# Shaping a minibinder against allograft inflammatory factor 1

The target, allograft inflammatory factor 1: MDHNAQGGKAYGLLKSQQEERLLSINETYLSDPKHAEEEDLSSKLEMFKKKYMEFDLNDQGEIDLMGLKQMLEKLGLAKTHLELKKMMSEVVGDTSKETISYNDFLNMMLGKKNAILKLILMFEGMGKEQEKKDVAPPSRKTFADLP

The starting binder, 72 residues long: QSIRELMKELERAIENGESEEEIYKILAKIFLAMMGRKESEERIERARKILKNLPPEELLQFIFLMMTMASQ

Here is the predicted structure of the unmutated complex.
Amino acid sequence: MDHNAQGGKAYGLLKSQQEERLLSINETYLSDPKHAEEEDLSSKLEMFKKKYMEFDLNDQGEIDLMGLKQMLEKLGLAKTHLELKKMMSEVVGDTSKETISYNDFLNMMLGKKNAILKLILMFEGMGKEQEKKDVAPPSRKTFADLP
Amino acid sequence: QSIRELMKELERAIENGESEEEIYKILAKIFLAMMGRKESEERIERARKILKNLPPEELLQFIFLMMTMASQ
């Protein structure tokens, strides 16, 4: 009986504790009047929690530069250390922050300055230069069908 | 083509050592799928140019969204 600690058991406890913290954060968003008008907020927050837990998180349960680096490498988008630091600082808005927290992630995914909306508008604007159409509302499969 | 299937195409392109140009082409296809738009050569090129010129913050937001939708 020279082995006793199950690394798997300690890891499982860490992950449970991390999940409990994310659930607590989700509860603060659900009770915050600022987000009261978000459609399907409870479902979105549950989905975001599950996804955030799938990232390569450090011991504090956050995405640090190494986690970000590894995520981008898996997508074929490897970046230099300086590029990663720039991405991080621009996302969290603070050059002294070294991680993307779950709060940072939620603010990004729920923010009204959503980059995906900007991308859609840029894409549609370029296509319309060839046609003089009055209005072509985006076929918004509601973003309730998306995160 | 589903976002999940396109993510597999991306993985294969990375395994095959394909160029960054090909990676962004696949990302463009994913963007179109997220919008519910059919692919065309013009649409892929248009989306690729937009994605390649994104500021870092916006690119990361797109990546997070893409990965979230691929998990569904």
């Amino acid at each position: 009986m020279d082995h006793n600690a199950q690394g798997g058991k300690a890891y499982g406890l860490l992950k449970s504790q991390q999940e409990e913290r994310l659930l607590s954060i989700n509860e603060t968003y659900l009770s915050d009047p600022k987000h009261a008008e978000e459609e399907d907020l409870s479902s979105k927050l549950e989905m975001f929690k599950k996804k955030y837990m799938e990232f390569d998180l450090n011991d504090q349960g956050e995405i640090d530069l190494m986690g970000l680096k590894q995520m981008l490498e898996k997508l074929g988008l490897a970046k230099t250390h300086l590029e990663l630091k720039k991405m991080m600082s621009e996302v969290v808005g603070d050059t002294s922050k070294e991680t993307i927290s779950y709060n940072d992630f939620l603010n990004m995914m729920l923010g009204k300055k959503n980059a995906i909306l900007k991308l859609i508008l840029m894409f549609e604007g370029m296509g319309k230069e060839q046609e003089k159409k009055d209005v072509a509302p985006p076929s918004r499969k509601t973003f309730a069908d998306l995160p | 083509q589903s976002i999940r299937e396109l993510m597999k195409e991306l993985e294969r392109a990375i395994e095959n050592g394909e160029s960054e140009e090909e990676i962004y082409k696949i990302l463009a296809k994913i963007f179109l799928a997220m919008m519910g738009r059919k692919e065309s050569e013009e649409r892929i090129e248009r989306a690729r140019k937009i994605l390649k010129n994104l500021p870092p913050e916006e690119l990361l937001q797109f990546i997070f969204l893409m990965m979230t939708m691929a998990s569904q």

The site was largely helical and rich in nonpolar side chains. Binder helix 4 lay across target residues including Phe55, Met71, Met87, Phe105 and Met108. Binder helices 2 and 3 gathered around target Leu119 and Phe123, while helices 1 and 2 reached a flank formed by target Leu75, Gly76 and Leu77.

All structures and outcomes here were computed, with binding judged from the predicted interface rather than measured. Each round altered the incumbent, the best design up to that point.

## Helix 4 and the Leu119–Phe123 patch

Round 1 combined p.Leu65Tyr and p.Met67Asp. Benchmarked against the incumbent, the variant ranked far lower for predicted binding and could not be placed reliably on the target. Binder Leu65 had touched target Met109 and Ile116, while Met67 had lain against target Lys51, Phe55 and Met71. A charge beside those nonpolar groups was plausibly costly, although neither change was tested alone.

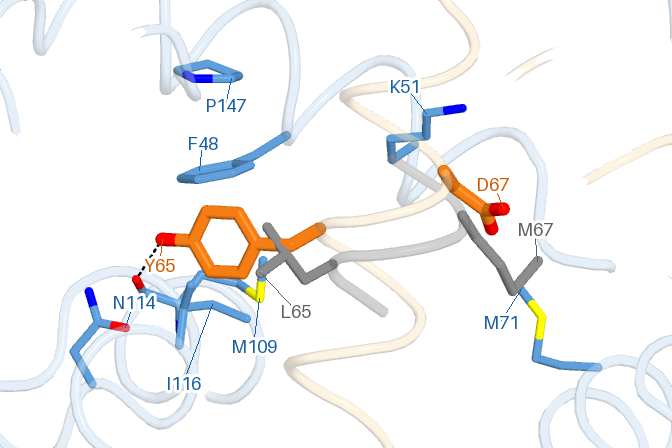
Changes p.Leu65Tyr and p.Met67Asp near target Lys51, Met71, Met109 and Ile116, with old side chains gray, new ones orange and target residues blue. Only one of the repeated predictions is pictured each time, with dashes for its possible hydrogen bonds; the text counts only contacts that most of the models share.

With p.Leu60Arg and p.Gln72Phe, in round 2, the binder was predicted to hold the target far less firmly, and its placement was again uncertain. Binder Leu60 had nestled among target Leu68, Met87 and Val91, whereas Gln72 had only grazed target Met47. Forcing charged arginine into a hydrophobic pocket was the likelier cause, though the pairing left this unproven.

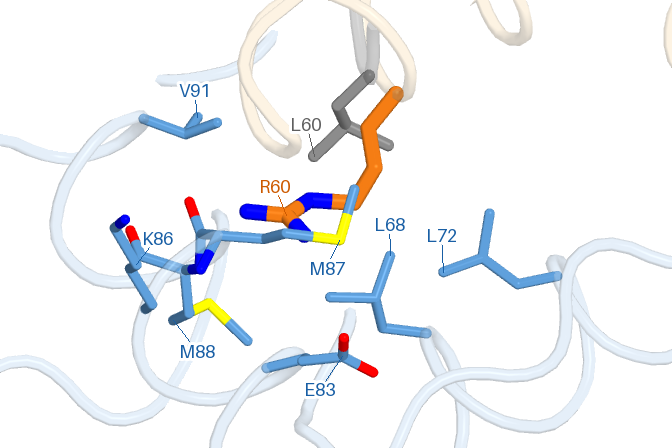
Change p.Leu60Arg, laid onto the earlier design's pose, near target Leu68, Met87 and Val91.

With round 3's p.Phe31Ile, the binder was expected to bind far less tightly, and no dependable complex emerged. Binder Phe31 had spanned target Ile116, Leu119, Ile120 and Phe123. Isoleucine is also hydrophobic, but it branches next to the backbone, a shape that may have fitted this helical position poorly.

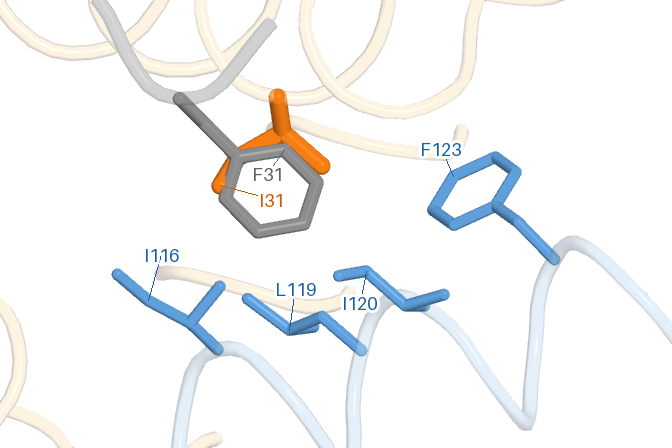
Change p.Phe31Ile near target Ile116, Leu119, Ile120 and Phe123.

Engineered into the incumbent in round 4, p.Leu51Lys loosened predicted binding. Binder Leu51 had rested against target Leu119, but lysine found no lasting partner. Binder Phe31 also lost touch with target Leu119 and Ile120, suggesting that the charge unsettled a nonpolar cluster.

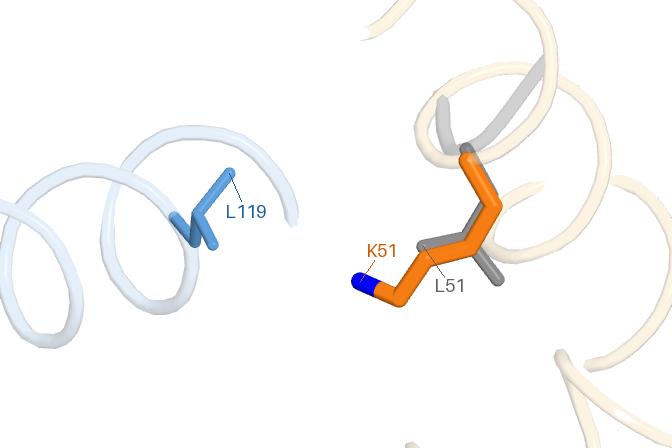
Change p.Leu51Lys beside target Leu119.

In round 5's model, p.Arg43Val left the binder about as good at binding. Valine touched target Phe123 as arginine had, so the charge seemed dispensable, even though binder Arg46 lost its hydrogen bond to that residue's backbone. The starting design remained the incumbent.

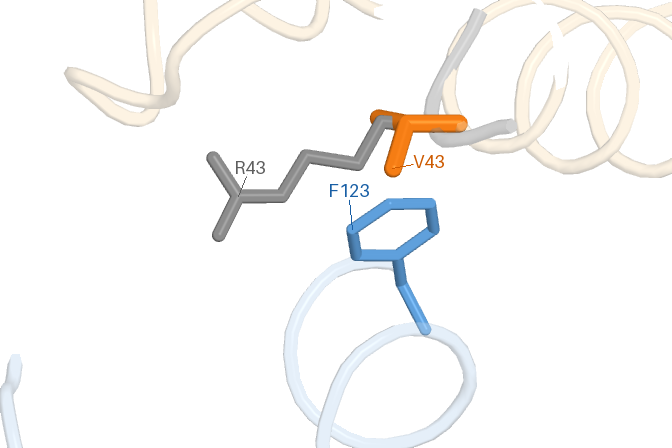
Change p.Arg43Val beside target Phe123.

## The two ends of helix 4

The round 6 variant, with p.Met67Phe and p.Ser71Lys, was predicted to bind less tightly than the incumbent. Binder Phe67 touched target Met71 and Leu75 but gave up methionine's contact with target Phe55 and its backbone hydrogen bond to target Lys51. Binder Ser71 had brushed target Lys51 and Glu54, while its replacement engaged nothing consistently. The rigid ring perhaps fitted less well than flexible methionine, but either change could have contributed.

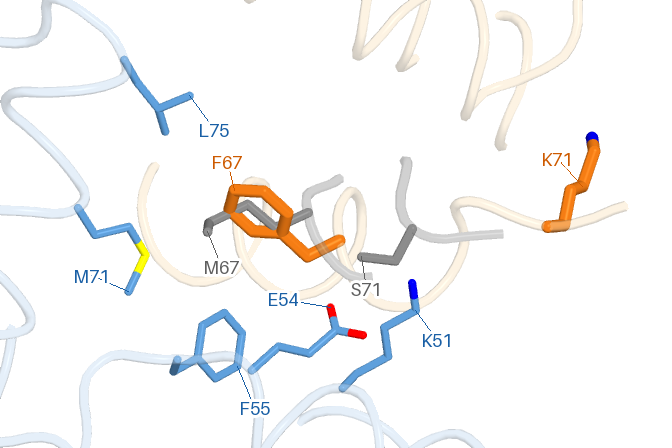
Changes p.Met67Phe and p.Ser71Lys near target Lys51, Glu54, Phe55, Met71 and Leu75.

Set against the incumbent, round 7's p.Glu57Gly ranked far higher for predicted binding. Binder Glu57 had pressed against target Glu90 and Val91, putting like charges together. Glycine instead made a backbone hydrogen bond to Glu90, while binder Pro56 reached Glu90 and binder Leu59 reached target Met87. Removing the acid probably relieved repulsion and let the helix settle closer. This variant became the incumbent, and Gly57 was carried forward.

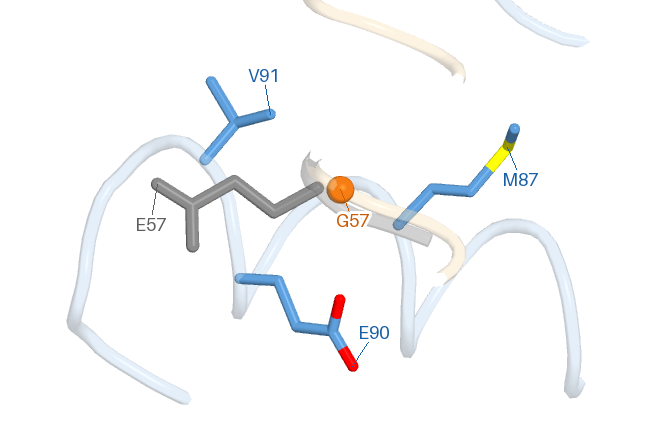
Change p.Glu57Gly near target Met87, Glu90 and Val91.

With p.Leu54Ile and p.Leu59His, in round 8, the modelled binder held the target far less firmly. Binder Ile54 kept target Leu119 and added Met122, and binder His59 still met target Met87. Binder Met66 lost target Leu75, but the contacts did not readily explain so large a decline.

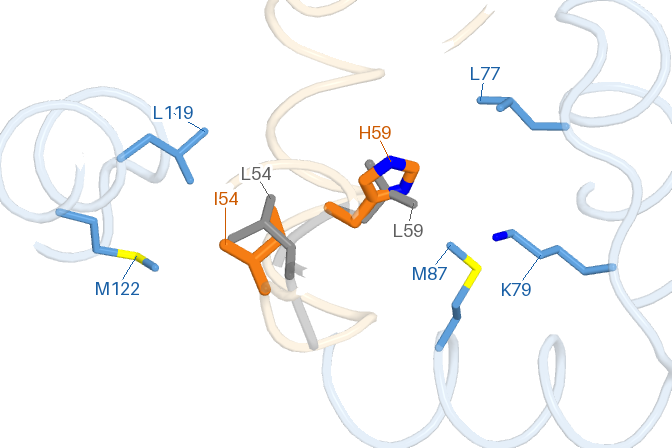
Changes p.Leu54Ile and p.Leu59His near target Met87, Leu119 and Met122.

## Around target Phe123, Met109 and Glu90

With p.Met35Gln, in round 9, the binder was expected to bind about as tightly. Binder Met35 had touched target Ile120 and Phe123, and the similarly sized but polar glutamine kept only Ile120. Binder Arg37 gained contact with Phe123, perhaps compensating.

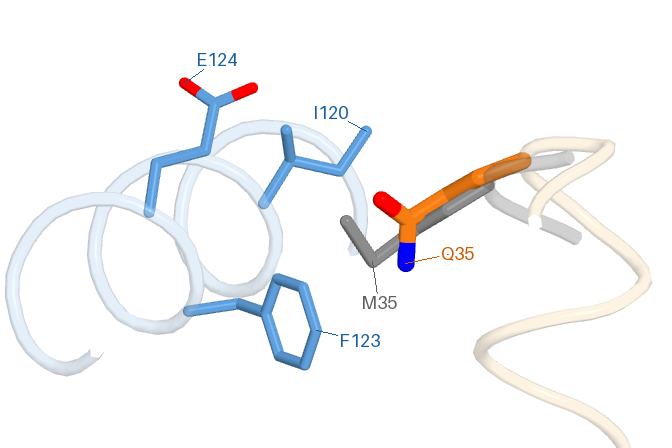
Change p.Met35Gln near target Ile120, Phe123 and Glu124.

Introduced in round 10, p.Leu65Arg roughly preserved predicted binding. Binder Arg65 retained leucine's contacts with target Met109 and Ile116 and hydrogen-bonded to the backbone of target Met108 and Met109. Arginine can offer both a nonpolar stem and a polar tip. Any benefit may have been offset as binder Phe64 lost target Ile63 and Met71.

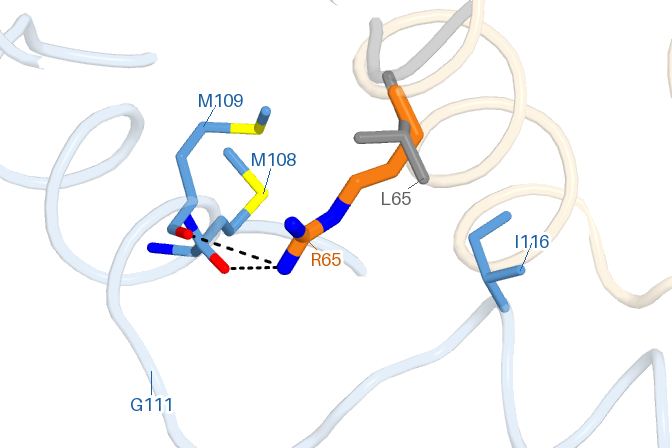
Change p.Leu65Arg near target Met108, Met109 and Ile116.

Round 11 paired p.Lys38Glu with p.Leu65Arg, which left the modelled binder no clearly better or worse at binding. Binder Arg65 behaved as before, and Phe64 lost the same partners. Binder loop position 38 had no stable target contact with either charge, which probably explained why the reversal mattered little.

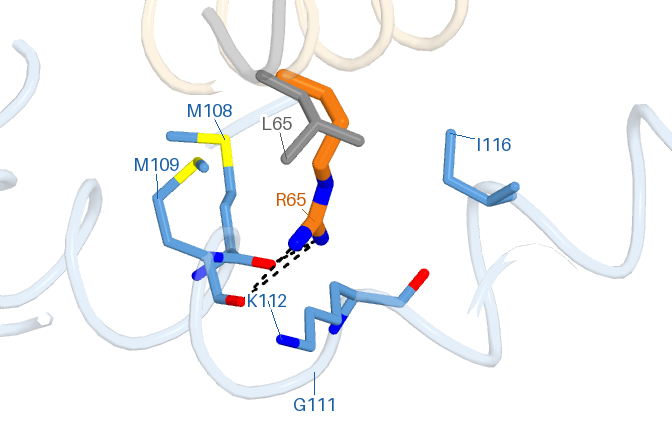
Change p.Leu65Arg near target Met108, Met109, Lys112 and Ile116.

The p.Ile50Val variant of round 12 was predicted to bind about as tightly as the incumbent. The shorter binder side chain kept target Met122 and Phe123 but no longer reached Met126, suggesting that this outer contact contributed little.

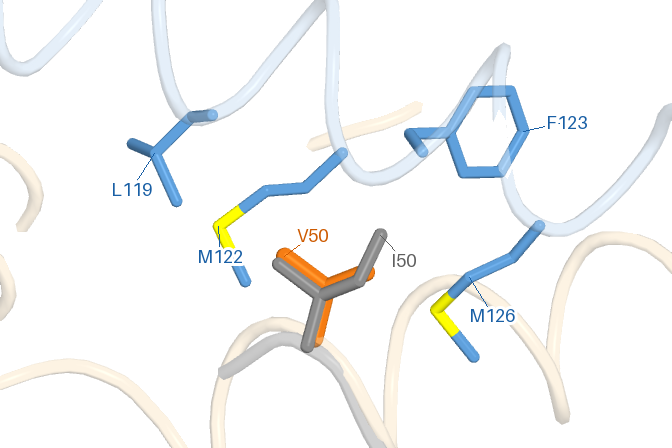
Change p.Ile50Val near target Met122, Phe123 and Met126.

Compared with the incumbent, round 13's p.Pro56Gly ranked about equally for predicted binding. Binder Pro56 had touched target Lys86, Met87 and Glu90, whereas glycine made a backbone hydrogen bond to Glu90. Binder Leu59 and Leu60 both lost target Met87, so the new bond may have balanced lost packing.

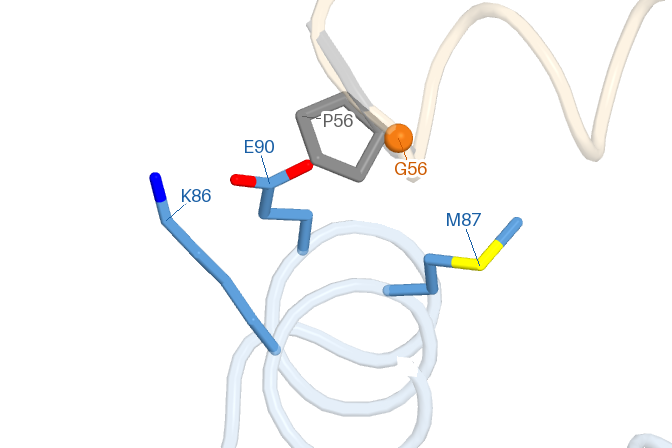
Change p.Pro56Gly near target Lys86, Met87 and Glu90.

With p.Arg46Ser, in round 14, the binder was predicted to hold the target about as firmly. Binder Ser46 still touched target Phe123 and Met126, but lacked arginine's contact with Gly127 and its hydrogen bond to the Phe123 backbone. That bond was apparently expendable.

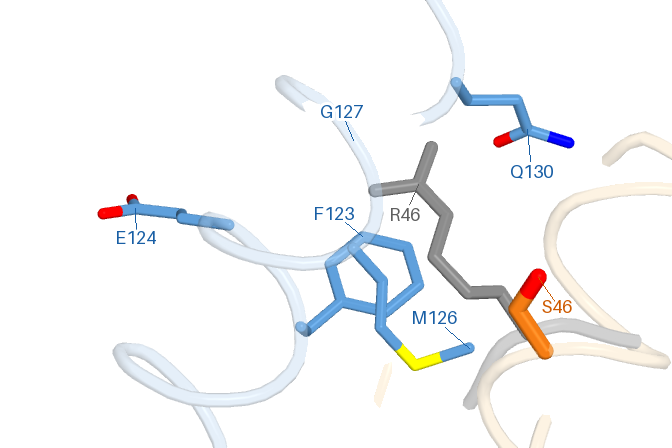
Change p.Arg46Ser near target Phe123, Met126 and Gly127.

With p.Phe31Leu and p.Arg46Ile, in round 15, the binder was again expected to bind about as tightly. Binder Ile46 kept the same partners as serine had, while Leu31 retained target Leu119 and lost Ile116 and Phe123. An aromatic ring at position 31 was therefore not essential in this background. Leucine branches farther from the backbone and favors helices more than isoleucine, which might explain the contrast with round 3, although the surrounding sequence also differed. The round 7 design remained the incumbent.

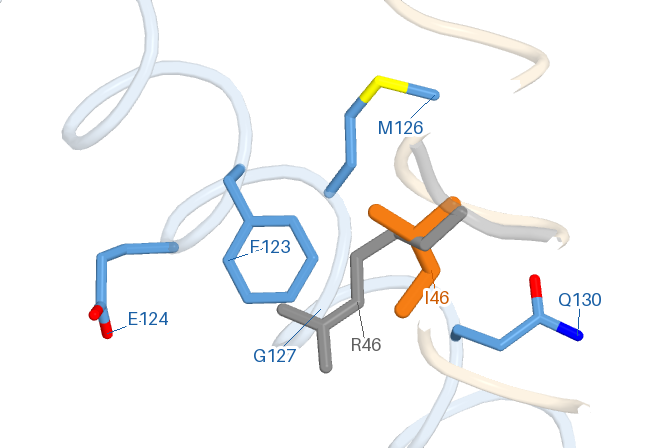
Change p.Arg46Ile near target Phe123, Met126 and Gly127.

## The helix 4 face and the Leu75 flank

Built into the incumbent in round 16, p.Thr68Gln greatly loosened predicted binding. Binder Thr68 had fitted against target Met47, Phe48 and Met109. Glutamine lost Met109, and binder Phe64 lost target Ile63. A longer, more polar side chain probably suited this nonpolar recess poorly.

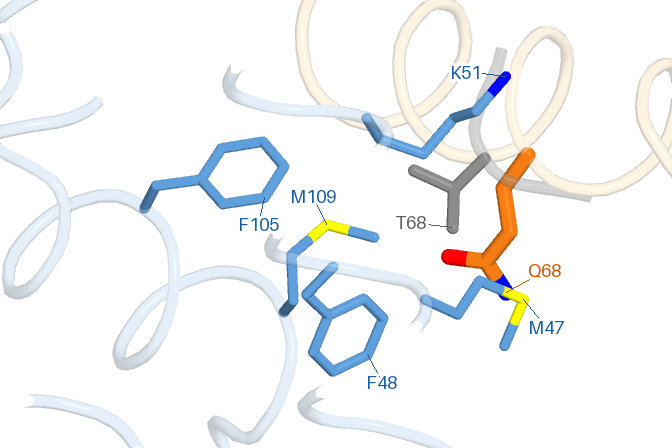
Change p.Thr68Gln near target Met47, Phe48 and Met109.

In round 17's model, p.Leu60Met with p.Phe62Ala left the binder far worse at binding. Binder Met60 kept target Leu68 and Val91 but lost Met87. Binder Phe62 had leaned on target Leu119, which alanine only skimmed, and binder Phe64 lost target Ile63 and Ile100. New contacts, including a salt bridge from binder Glu20 to target Lys79, apparently could not offset the poorer packing. Blame could not be assigned to either change alone.

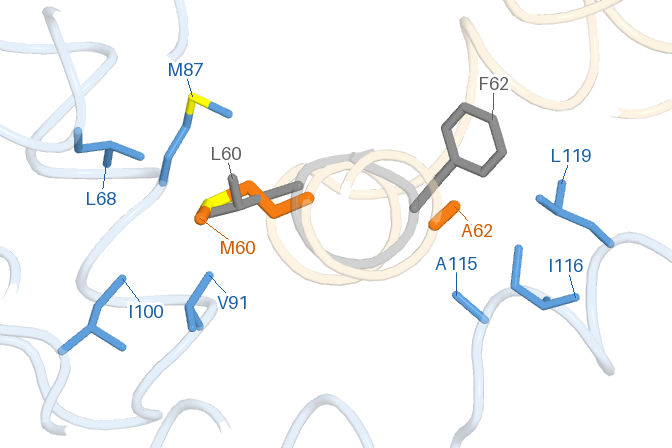
Changes p.Leu60Met and p.Phe62Ala near target Leu68, Met87, Val91 and Leu119.

The round 18 variant, bearing p.Phe64Glu and p.Leu65Phe, was predicted to bind far less tightly and had no trustworthy placement. Binder Phe64 had filled a pocket lined by target Phe55, Ile63, Met71, Ile100, Phe105 and Met108, with Leu65 next door against target Met109 and Ile116. Burying a carboxylate in that pocket would be costly, although the ring at position 65 might also have interfered.

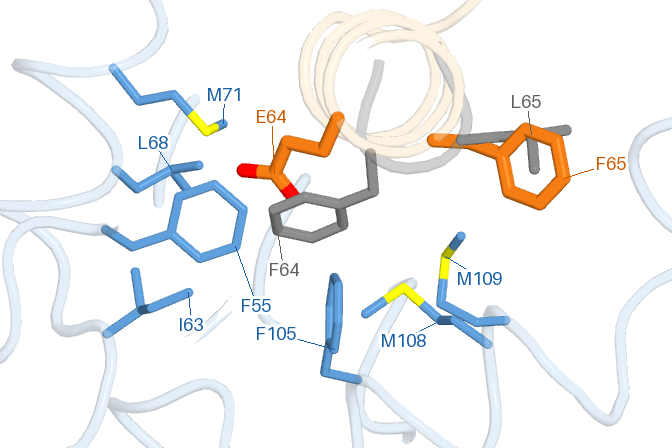
Changes p.Phe64Glu and p.Leu65Phe, laid onto the earlier design's pose, near target Phe55, Met71, Phe105 and Met109.

Benchmarked against the incumbent, round 19's p.Ile14Ala with p.Lys38Arg ranked higher for predicted binding. Binder Ala14 kept target Leu75 and released Gly76, while position 38 still had no steady partner. Binder Leu10 now reached target Leu75, Ile23 reached target Gly76, and Gln61 hydrogen-bonded to the backbone of target Met108, though binder Met66 lost Leu75. The smaller residue may have let the flank close in, but neither change was isolated. Both were kept.

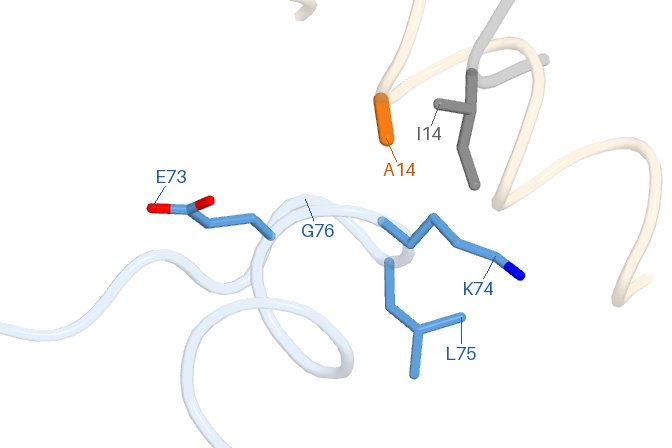
Change p.Ile14Ala near target Lys74, Leu75 and Gly76.

## The assembled interface

The best design carried p.Ile14Ala, p.Lys38Arg and p.Glu57Gly. It ranked far above the start for predicted binding, and its interface was modelled with confidence.

Its sequence: QSIRELMKELERAAENGESEEEIYKILAKIFLAMMGRRESEERIERARKILKNLPPGELLQFIFLMMTMASQ

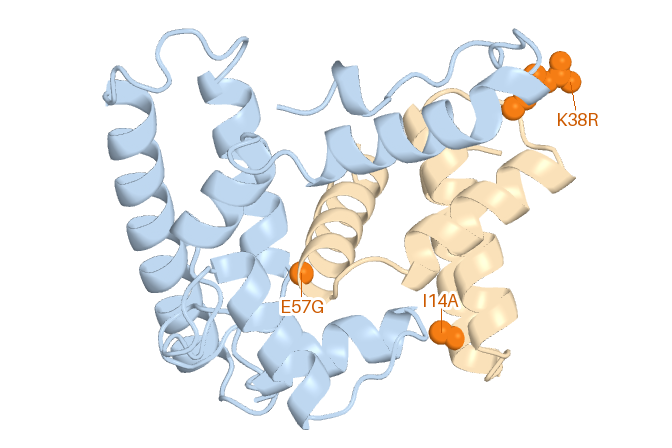
The final complex, with the target pale blue, the binder pale orange and side chains that differ from the start as orange spheres.

## What this target wants from a binder

The predictions favored a closely fitted, nonpolar face on binder helix 4. Phe64 occupied the pocket around target Phe55 and Phe105, Leu60 met target Leu68, Met87 and Val91, flexible Met67 lay against target Phe55 and Met71, and compact Thr68 met target Met47, Phe48 and Met109. Variants with charges at binder positions 60, 64 or 67 fared badly, though always alongside a second change, and glutamine at 68 sufficed for a large predicted loss.

Near target Leu119, the models favored keeping leucine at binder position 51 and phenylalanine, or possibly leucine, at 31, while avoiding lysine at the former and isoleucine at the latter. Paired changes also counselled caution at binder positions 54, 59 and 62. Binder positions 35, 43, 46, 50 and 56 tolerated the replacements tried, and 65 accepted arginine.

The clearest predicted gain came from glycine in place of an acid at binder position 57, opposite target Glu90. Alanine at binder position 14, beside target Leu75, was favored in combination with Arg38. Overall, the predictions favored keeping the hydrophobic core filled while trimming side chains that seemed to repel or crowd the target at its edges.